Notes on an antibody Fv against a Bdellovibrio MoaD/ThiS family protein

The target was a MoaD/ThiS family protein from Bdellovibrio, belonging to a group of small sulfur carriers with a ubiquitin-like fold. The sequence used may be one domain of a longer protein.

Target sequence: MKIDIKLFGQAKDYFPTSHFQIMSEKESLTVAEIKMKLISQALQPEKSRALIEDSALATEVRVLQNHEQITSGGVIFVLPPVCGG

The binder was an antibody Fv, made of a heavy-chain and a light-chain variable domain. Residues are numbered sequentially along each chain as shown, not by an antibody scheme.

Starting binder sequence: VH: QVQLVQSGGEVKKPGASVKVSCKASGYNFLYSIISWVRQAPGQGLEWMGWILPVIGLAKYAQKVQGRVSMTIDTHTSTANMELRSLRSDDTAVYYCAKDGEKKDDGVSDDKMAVWGQGTTVTVSS VL: DVVMTQSPLSLPVTLGQPASISCRSSQSLLLSNGFTYLSWFQQRPGQSPRRLIYKASNRFSGVPDRFSGSGSGTDFTLKISRVEAEDVGVYYCMQDVVLPFTFGGGTKVEIK

The two are predicted to dock like this:
Amino acid sequence: MKIDIKLFGQAKDYFPTSHFQIMSEKESLTVAEIKMKLISQALQPEKSRALIEDSALATEVRVLQNHEQITSGGVIFVLPPVCGG
Amino acid sequence: QVQLVQSGGEVKKPGASVKVSCKASGYNFLYSIISWVRQAPGQGLEWMGWILPVIGLAKYAQKVQGRVSMTIDTHTSTANMELRSLRSDDTAVYYCAKDGEKKDDGVSDDKMAVWGQGTTVTVSS
Amino acid sequence: DVVMTQSPLSLPVTLGQPASISCRSSQSLLLSNGFTYLSWFQQRPGQSPRRLIYKASNRFSGVPDRFSGSGSGTDFTLKISRVEAEDVGVYYCMQDVVLPFTFGGGTKVEIK
């Protein structure tokens, strides 16, 4: 599946762009799996871990719970606890 | 052209509520955080909170928690801030400000890049 | 909350001369990603605040090069190399490393 990432707040400073795509061969991804992919693509993966793990992930309609998963591509907002997002 | 245009000034009595609106134009309203900042007469700036329009998620400064509501009207591209149970020390100019967009250079920071003109709220007994 | 302390509170300057404003934070604004989350704003009389500097030292678009920011950690400086009449106003530092975002108390720059 293809996931469009939009970053907010301090999350923007860990990536070269504030929006990009992540790809997965899986048909479903949990919030935790999406976060692991985000960490792996950060400019400095281990320095991004705490911020990304503490971030909320949201669709255009709601904030996702940590145990939830997505089964189709789409837009995911990355909302860190700091800088309003 | 990116603009934030705020509602007109208001005079209120203690215990009343006020709603300040902030109409956005010239950018993708849903995906930029709007912050609210106030400035009491002759004093400095105080951050009140922010809202992400696309999902209506807001965070408030603890000092105003419980008295403030920040909302979005997506149809009119308008952010609203309501402050309830007004006191005389709520007299201030209230500003909305939006984050700008990050350039693809890894350095740019766009927080509070564009500001509304301010809305004067006077609370007098 | 992170306390932001500015000095001086009032800064009378002569046109064409340099000006220097200090800001100190109660905790480091430098994160492990290498960025320092300190901004400077200008508020001219009767106007909304205007962003000048972000991430301690970067000028915002349209800001004249006579403005420069420096510092790291907890101690920061805004410099105006040659003060112009339009630079009159109040200058604020702000941290955006943790919520709530907090501003310094302001430094009033005025022509003497």

Structures and binding effects alike were computed here; none was measured.

The site on the target combined a greasy strand surface (Phe8, Phe77, Leu79), charged residues (Lys12, Asp13, Glu60) and the C-terminal tail running from Pro80 to Gly85. In the starting model, heavy-chain Ile33, Leu52, Val54 and Ile55 covered much of the strand surface, while light-chain Tyr37 and Lys55 met target Asp13. Each trial below was made on the parent sequence, meaning the best design up to that point.

Trial 1. The edit was heavy-chain Gly100Met, in CDR-H3, and the variant was predicted to bind much more weakly than the parent sequence. Gly100 had made only slight contact with target Lys12. No reliable placement was obtained for Met100, so its new contacts are unknown. One inference is that the loop had little room for a long side chain here. The parent sequence stayed unchanged.

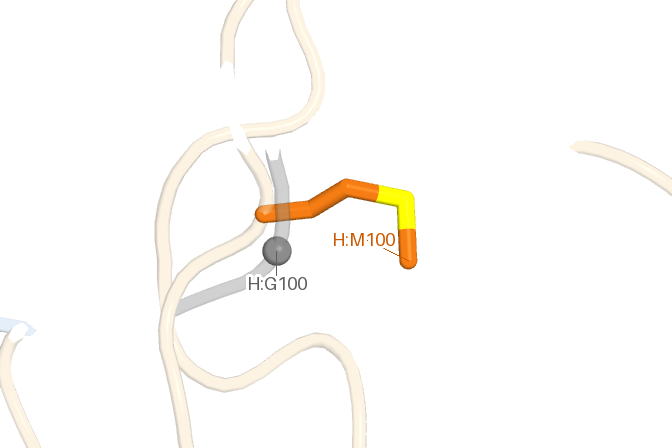
Heavy-chain Gly100Met, with the old side chain in gray and the new one in orange; target residues are shown in blue in these close-ups, but none is near enough to be drawn here. Dashes in these pictures mark polar contacts in a single prediction; only those that persist from model to model count as bonds in the text.

Trial 2. Light-chain Asn33Asp, in CDR-L1, was predicted to bind much more weakly. Asn33 had rested against target Tyr14, close to the acidic Asp13. The model gave no trustworthy position for Asp33. The edit swapped a neutral side chain for a negative one of similar size, so unfavorable charge near target Asp13 is a possible cause. Asn33 was kept.

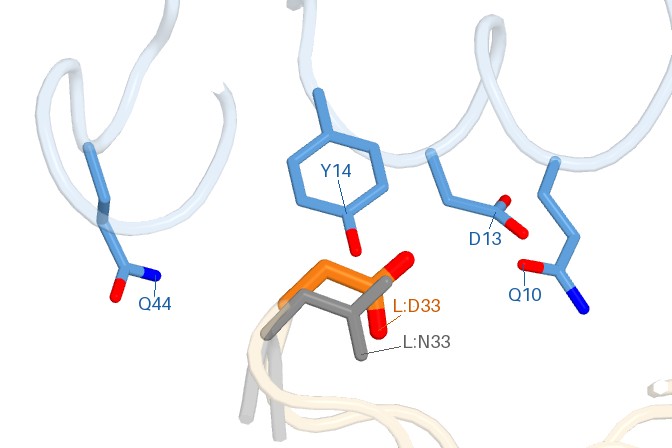
Light-chain Asn33Asp, with the variant laid onto the earlier design's pose, near target Gln10, Asp13, Tyr14 and Gln44.

Trial 3. Two edits were made together, heavy-chain Tyr31His in CDR-H1 and heavy-chain Lys102Phe in CDR-H3; the pair was predicted to bind much more weakly. Tyr31 had touched target Lys6 and Phe77 and hydrogen-bonded to Glu60. Lys102 had lain along Lys12 and Ser18, with a hydrogen bond to the backbone of Lys12. The variant could not be placed with confidence. Phe102 lacked the charged, hydrogen-bonding group of lysine, which may have contributed, but the two edits cannot be separated. Neither was carried forward.

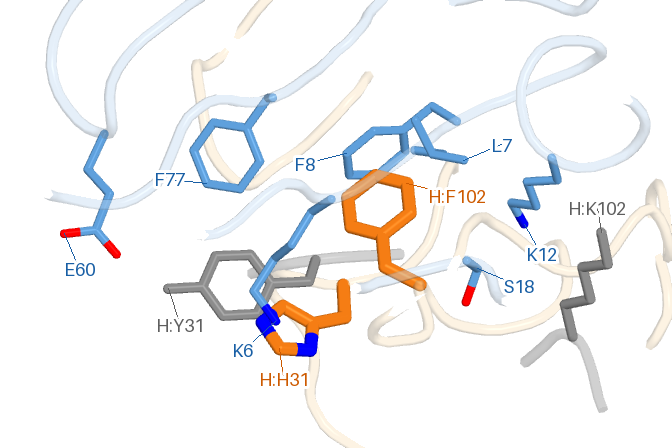
Heavy-chain Tyr31His and Lys102Phe, with the variant laid onto the earlier design's pose, near target Lys6, Leu7, Phe8, Lys12, Ser18, Glu60 and Phe77.

Trial 4. With heavy-chain Lys111Gly in CDR-H3 and light-chain Leu31Asn in CDR-L1, the design was predicted to bind more tightly. Lys111 had made no steady contact, and Gly111 only grazed target Gly85. Leu31 had brushed target Gln10 and Tyr14, whereas Asn31 hydrogen-bonded to both. Elsewhere in CDR-H3, Lys102 lost its contacts with target Lys12, while Lys103 gained hydrogen bonds to the backbones of Lys12 and Phe15. The polar Asn31 probably suited its polar neighbors better, though credit cannot be divided between the edits. Both entered the parent sequence.

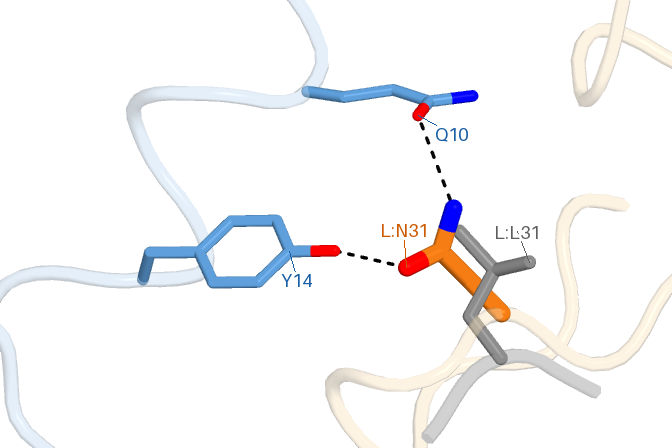
Light-chain Leu31Asn beside target Gln10 and Tyr14.

Trial 5. Heavy-chain Asp110Tyr, in CDR-H3, was combined with light-chain Lys55Glu, in CDR-L2, and the result was predicted to bind much more weakly. Asp110 had sat against target Lys12 but also near the like-charged Asp13. Lys55 had formed a salt bridge with Asp13. No dependable pose emerged for the variant. Glu55 would have put a negative charge where a positive one had paired with Asp13, a likely but unisolated cause. Both edits were dropped.

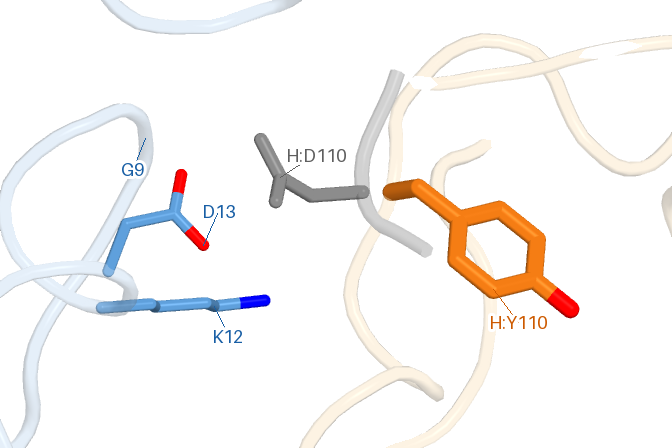
Heavy-chain Asp110Tyr, with the variant laid onto the earlier design's pose, near target Gly9, Lys12 and Asp13.

Trial 6. The edits were heavy-chain Asp99Ser, in CDR-H3, and light-chain Lys55Arg, in CDR-L2. Together they were predicted to bind much more weakly. Asp99 had only skimmed target Gly84 and Gly85, and Lys55 had again paired with Asp13. The binder shifted to a different pose in which neither new side chain held a steady target contact. Arginine kept the positive charge, so charge loss at position 55 cannot be the explanation; the contacts do not show which edit moved the binder. The parent sequence stood.

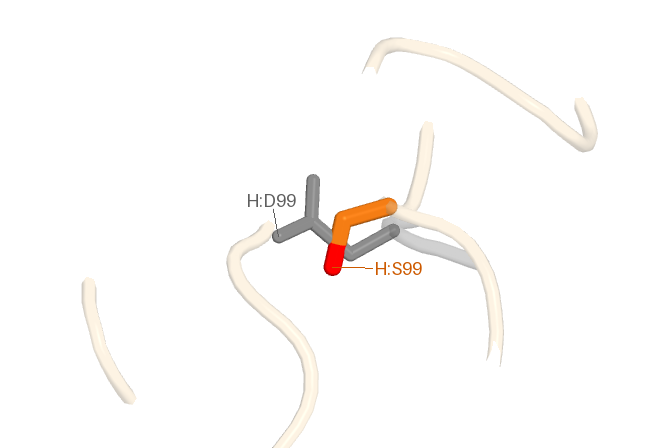
Heavy-chain Asp99Ser, with the old binder laid onto the new pose; no target residue is near enough to be drawn.

Trial 7. A single edit in CDR-H2, heavy-chain Leu57Phe, was predicted to bind more tightly. Leu57 had scarcely reached target Leu79, while Phe57 lay against both Val63 and Leu79. Light-chain Met94 also gained contact with target Gly85, and heavy-chain Tyr31 lost its contact with Lys6. The larger aromatic ring probably covered more of this greasy patch. Phe57 joined the parent sequence.

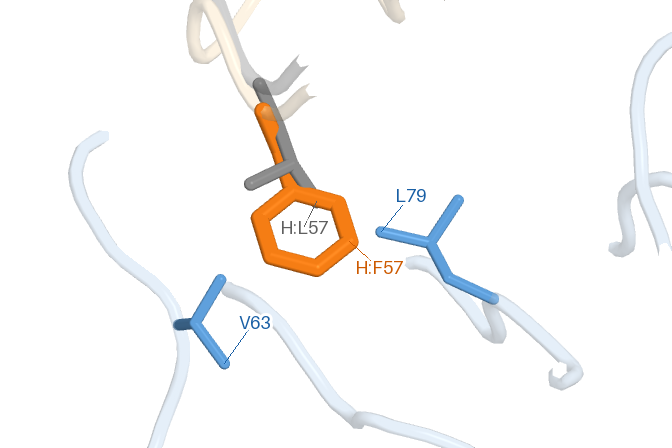
Heavy-chain Leu57Phe beside target Val63 and Leu79.

Trial 8. Heavy-chain Ser35Thr, in CDR-H1, was predicted to bind more tightly as well. Residue 35 hydrogen-bonded to the backbone of target Gly84 before and after the edit. The visible change was at heavy-chain Trp50, which gave up a hydrogen bond to the backbone of Cys83 for one to the backbone of Pro81, and now also touched Pro81 and Leu79. Threonine's extra methyl group may have favored this arrangement. Thr35 was carried forward.

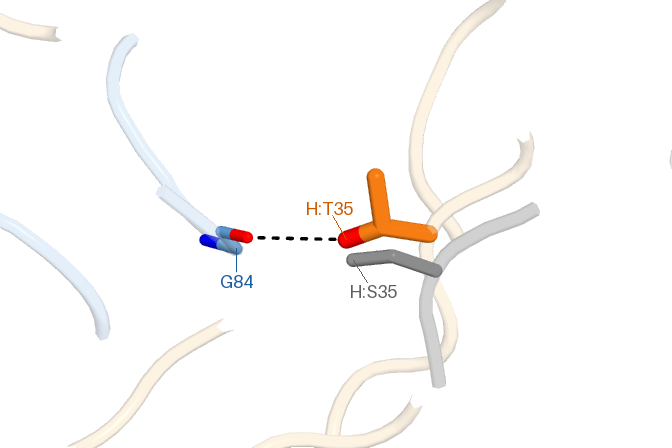
Heavy-chain Ser35Thr beside target Gly84.

Trial 9. Heavy-chain Phe57Leu, restoring the starting residue in CDR-H2, was predicted to bind more weakly. Phe57 had covered target Ala56, Val63 and Leu79; Leu57 kept only Val63. Heavy-chain Trp50 also lost its contact and hydrogen bond with Pro81, although Tyr31 regained Lys6. The smaller side chain probably left part of the greasy patch uncovered, in keeping with the reverse edit in trial 7. Phe57 remained.

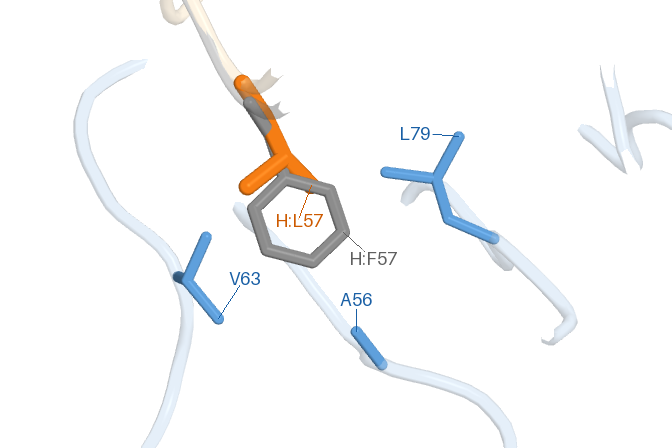
Heavy-chain Phe57Leu beside target Ala56, Val63 and Leu79.

Trial 10. Light-chain Ser32Glu, in CDR-L1, was predicted to bind about as well as the parent sequence. Ser32 had lightly touched target Gln44 and Lys47, and Glu32 settled against Lys47. Opposite charges might have been expected to help, but no salt bridge was modelled, which fits the lack of a gain. Ser32 was retained.

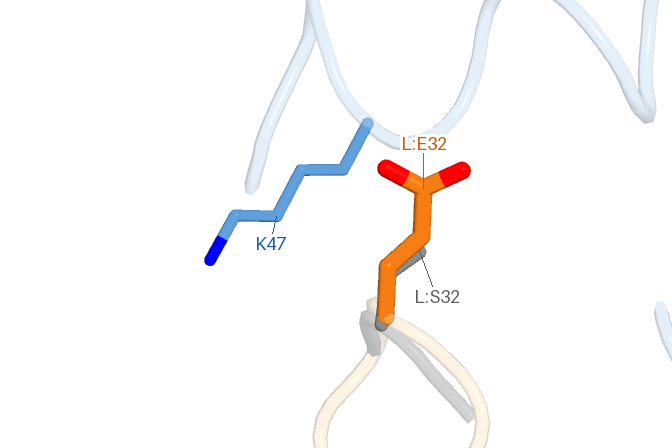
Light-chain Ser32Glu beside target Lys47.

Trial 11. Heavy-chain Val54Ile, in CDR-H2, and heavy-chain Gly106Pro, in CDR-H3, were tried together and predicted to bind much more weakly. Val54 had touched target Phe77; Ile54 kept that contact and added Glu60. Gly106 had made a glancing contact with Pro16, which Pro106 lost. Heavy-chain Trp50 also came away from target Pro81. Loss of glycine's flexibility in the loop is a plausible reason, but the trial did not isolate it. Both edits were set aside.

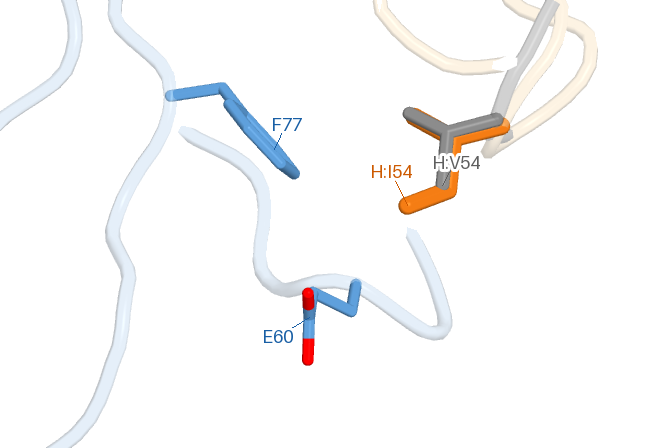
Heavy-chain Val54Ile beside target Glu60 and Phe77.

Trial 12. Heavy-chain Ile55Glu, in CDR-H2, was predicted to bind much more weakly. Ile55 had nestled against target Glu60 and Val61. Where Glu55 would sit could not be predicted reliably. The edit replaced a greasy side chain with an acid beside an acidic target residue, so charge repulsion is the likely reason. Ile55 was kept.

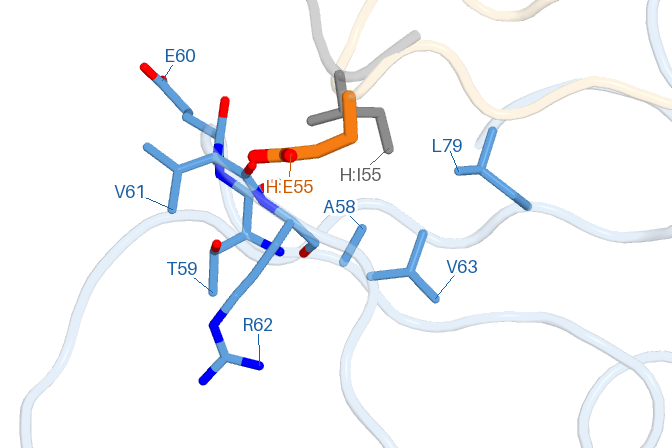
Heavy-chain Ile55Glu, with the variant laid onto the earlier design's pose, near target Ala58, Thr59, Glu60, Val61, Arg62, Val63 and Leu79.

Trial 13. Heavy-chain Thr35Ser, in CDR-H1, came with light-chain Phe35Tyr, in CDR-L1, and the pair was predicted to bind much more weakly. Both new residues kept their predecessors' contacts: Ser35 with the backbone of target Gly84, Tyr35 with Asp13. Heavy-chain Trp50, however, lost Leu79 and Pro81 and returned to the backbone of Cys83, undoing the change seen in trial 8. Serine's missing methyl group may have played a part, but the size of the loss is not explained by these contacts. Neither edit was kept.

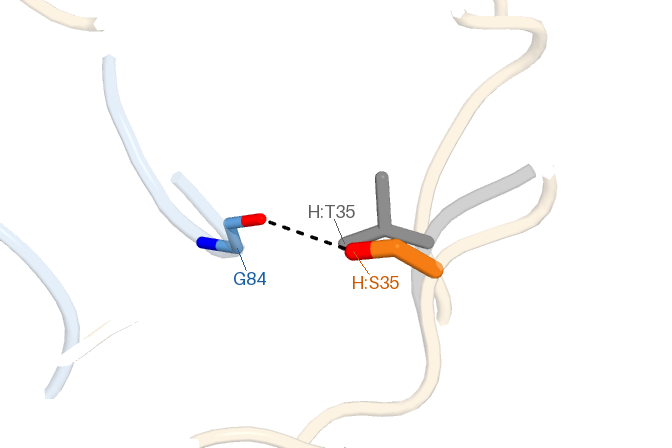
Heavy-chain Thr35Ser beside target Gly84.

Trial 14. Light-chain Tyr37Gln, in CDR-L1, was predicted to bind more weakly. Tyr37 had lain against target Gln10 and Asp13 and hydrogen-bonded to Asp13, while Gln37 only grazed Gln10. Heavy-chain Trp50 again left Leu79 and Pro81. Glutamine is polar but has no aromatic ring, which probably cost contact surface. Tyr37 stayed.

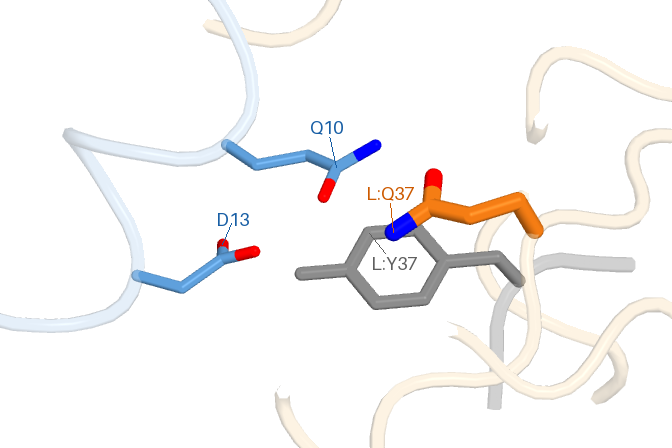
Light-chain Tyr37Gln beside target Gln10 and Asp13.

Trial 15. Heavy-chain Tyr31Lys, in CDR-H1, and heavy-chain Gly106Tyr, in CDR-H3, were together predicted to bind much more weakly. Tyr31 had touched target Glu60 and Phe77, with a hydrogen bond to Glu60; Lys31 met Val82 instead. Tyr106 took up contacts with Ala56, Val63 and Leu79, the patch previously covered by heavy-chain Phe57, and hydrogen-bonded to the backbone of Pro80. The whole pose had changed. The bulky Tyr106 may have displaced the original packing, but the edits were not separated. The parent sequence was unchanged.

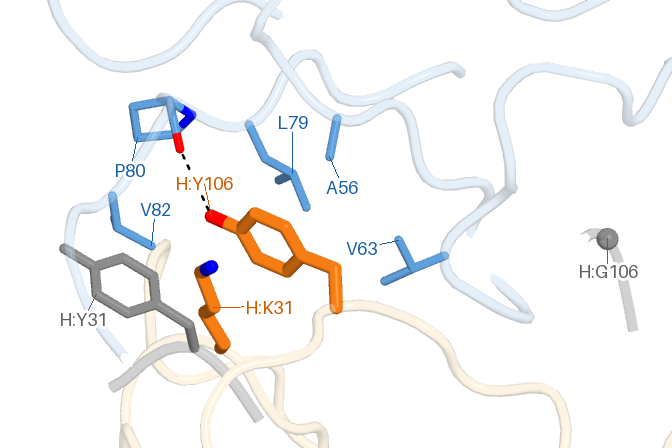
Heavy-chain Tyr31Lys and Gly106Tyr, with the old binder laid onto the new pose, near target Ala56, Val63, Leu79, Pro80 and Val82.

Trial 16. Light-chain Ser32Thr and light-chain Asn33Tyr, neighbors in CDR-L1, were predicted to bind more weakly as a pair. Thr32 lost the light contact Ser32 had made with target Gln44 and Lys47. Tyr33 kept Tyr14 and added Ala50, Leu51 and a hydrogen bond to Asp54. Meanwhile heavy-chain Trp50 lost Pro81, and Ile33 lost Cys83. The local gains may have come at the expense of the heavy-chain fit. Neither edit was adopted.

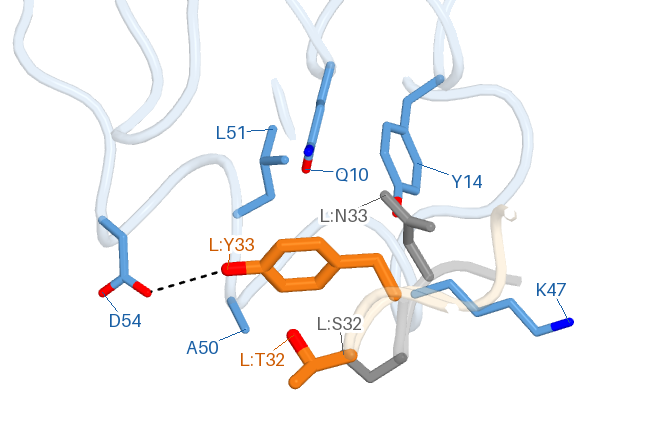
Light-chain Ser32Thr and Asn33Tyr, with the old binder laid onto the new pose, near target Gln10, Tyr14, Lys47, Ala50, Leu51 and Asp54.

Trial 17. Heavy-chain Asp99Tyr, in CDR-H3, was predicted to bind much more weakly. Asp99 had made faint contact with target Lys12 and Gly84. In a changed pose, Tyr99 was only marginally near Val61 and Arg62. Loss of the negative charge near Lys12 is a possible reason, and it would also fit Asp99Ser in trial 6. Asp99 was kept.

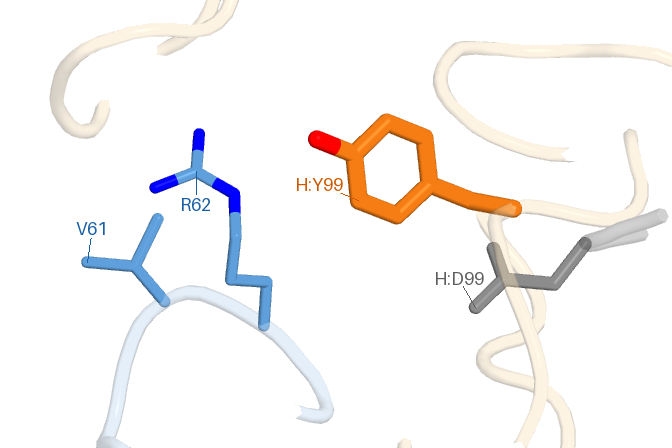
Heavy-chain Asp99Tyr, with the old binder laid onto the new pose, near target Val61 and Arg62.

Trial 18. Light-chain Asn31Ile, in CDR-L1, and light-chain Asp96Gln, in CDR-L3, were jointly predicted to bind much more weakly. Asn31 had hydrogen-bonded to target Tyr14, which Ile31 merely grazed. Gln96 kept Asp96's contact with Gly85 and added hydrogen bonds to Gln10 and to the backbone of Gly85. Heavy-chain Trp50 lost Pro81, and light-chain Met94 lost Gly85. Isoleucine cannot replace asparagine's side-chain hydrogen bond, a possible factor, though the edits were not tested apart. Both were dropped.

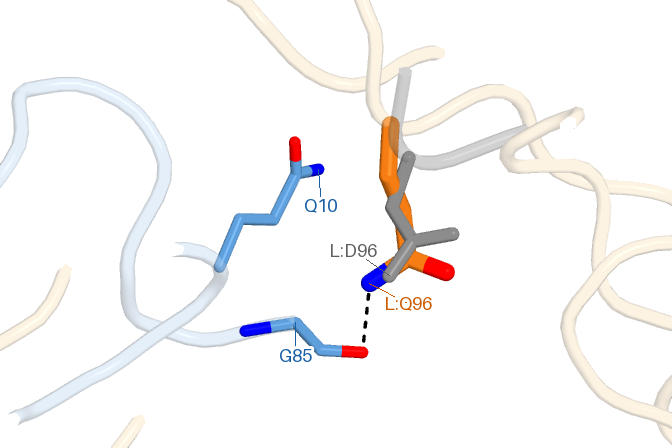
Light-chain Asp96Gln beside target Gln10 and Gly85.

The best design was therefore the parent sequence left by trial 8, carrying heavy-chain Ser35Thr, Leu57Phe and Lys111Gly and light-chain Leu31Asn. It was predicted to bind much more tightly than the starting design.

Final binder sequence: VH: QVQLVQSGGEVKKPGASVKVSCKASGYNFLYSIITWVRQAPGQGLEWMGWILPVIGFAKYAQKVQGRVSMTIDTHTSTANMELRSLRSDDTAVYYCAKDGEKKDDGVSDDGMAVWGQGTTVTVSS VL: DVVMTQSPLSLPVTLGQPASISCRSSQSLLNSNGFTYLSWFQQRPGQSPRRLIYKASNRFSGVPDRFSGSGSGTDFTLKISRVEAEDVGVYYCMQDVVLPFTFGGGTKVEIK

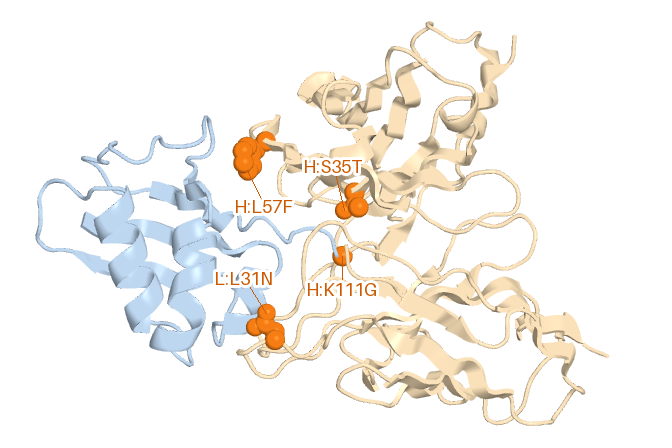
The whole final complex, with the target in pale blue, the binder in pale orange and the side chains that differ from the start as orange spheres.

What this target wants from a binder, as far as the predictions go, is a greasy heavy-chain surface joined to a more polar light-chain edge. The clearest preference was at heavy-chain 57, where phenylalanine over target Val63 and Leu79 was favored over leucine in both directions of exchange. Heavy-chain 55 favored a greasy side chain beside target Glu60 and Val61, and an acid there was strongly disfavored. Heavy-chain 35 favored threonine over serine; the reverse edit agreed, but came with a second change. Heavy-chain Trp50 was never edited, yet its contacts with target Pro81 were lost in several weaker variants, so they are worth preserving.

On the light chain, the predictions favored tyrosine at 37, against target Gln10 and Asp13, and asparagine at 33, beside Tyr14. Aspartate at 33 was strongly disfavored, while tyrosine there was tested only alongside another edit. Asparagine at 31 and lysine at 55, facing Asp13, also look preferable, but every test of them was a paired one. Light-chain 32 tolerated glutamate without benefit.

In CDR-H3, the predictions favored keeping Gly100 and Asp99. Gly106 probably belongs with them, though both of its replacements came with other edits. The main things to avoid were added acids near target Glu60 or Asp13 and bulk in the CDR-H3 loop. New contacts alone were a poor guide, since several variants gained them and were still predicted to bind more weakly.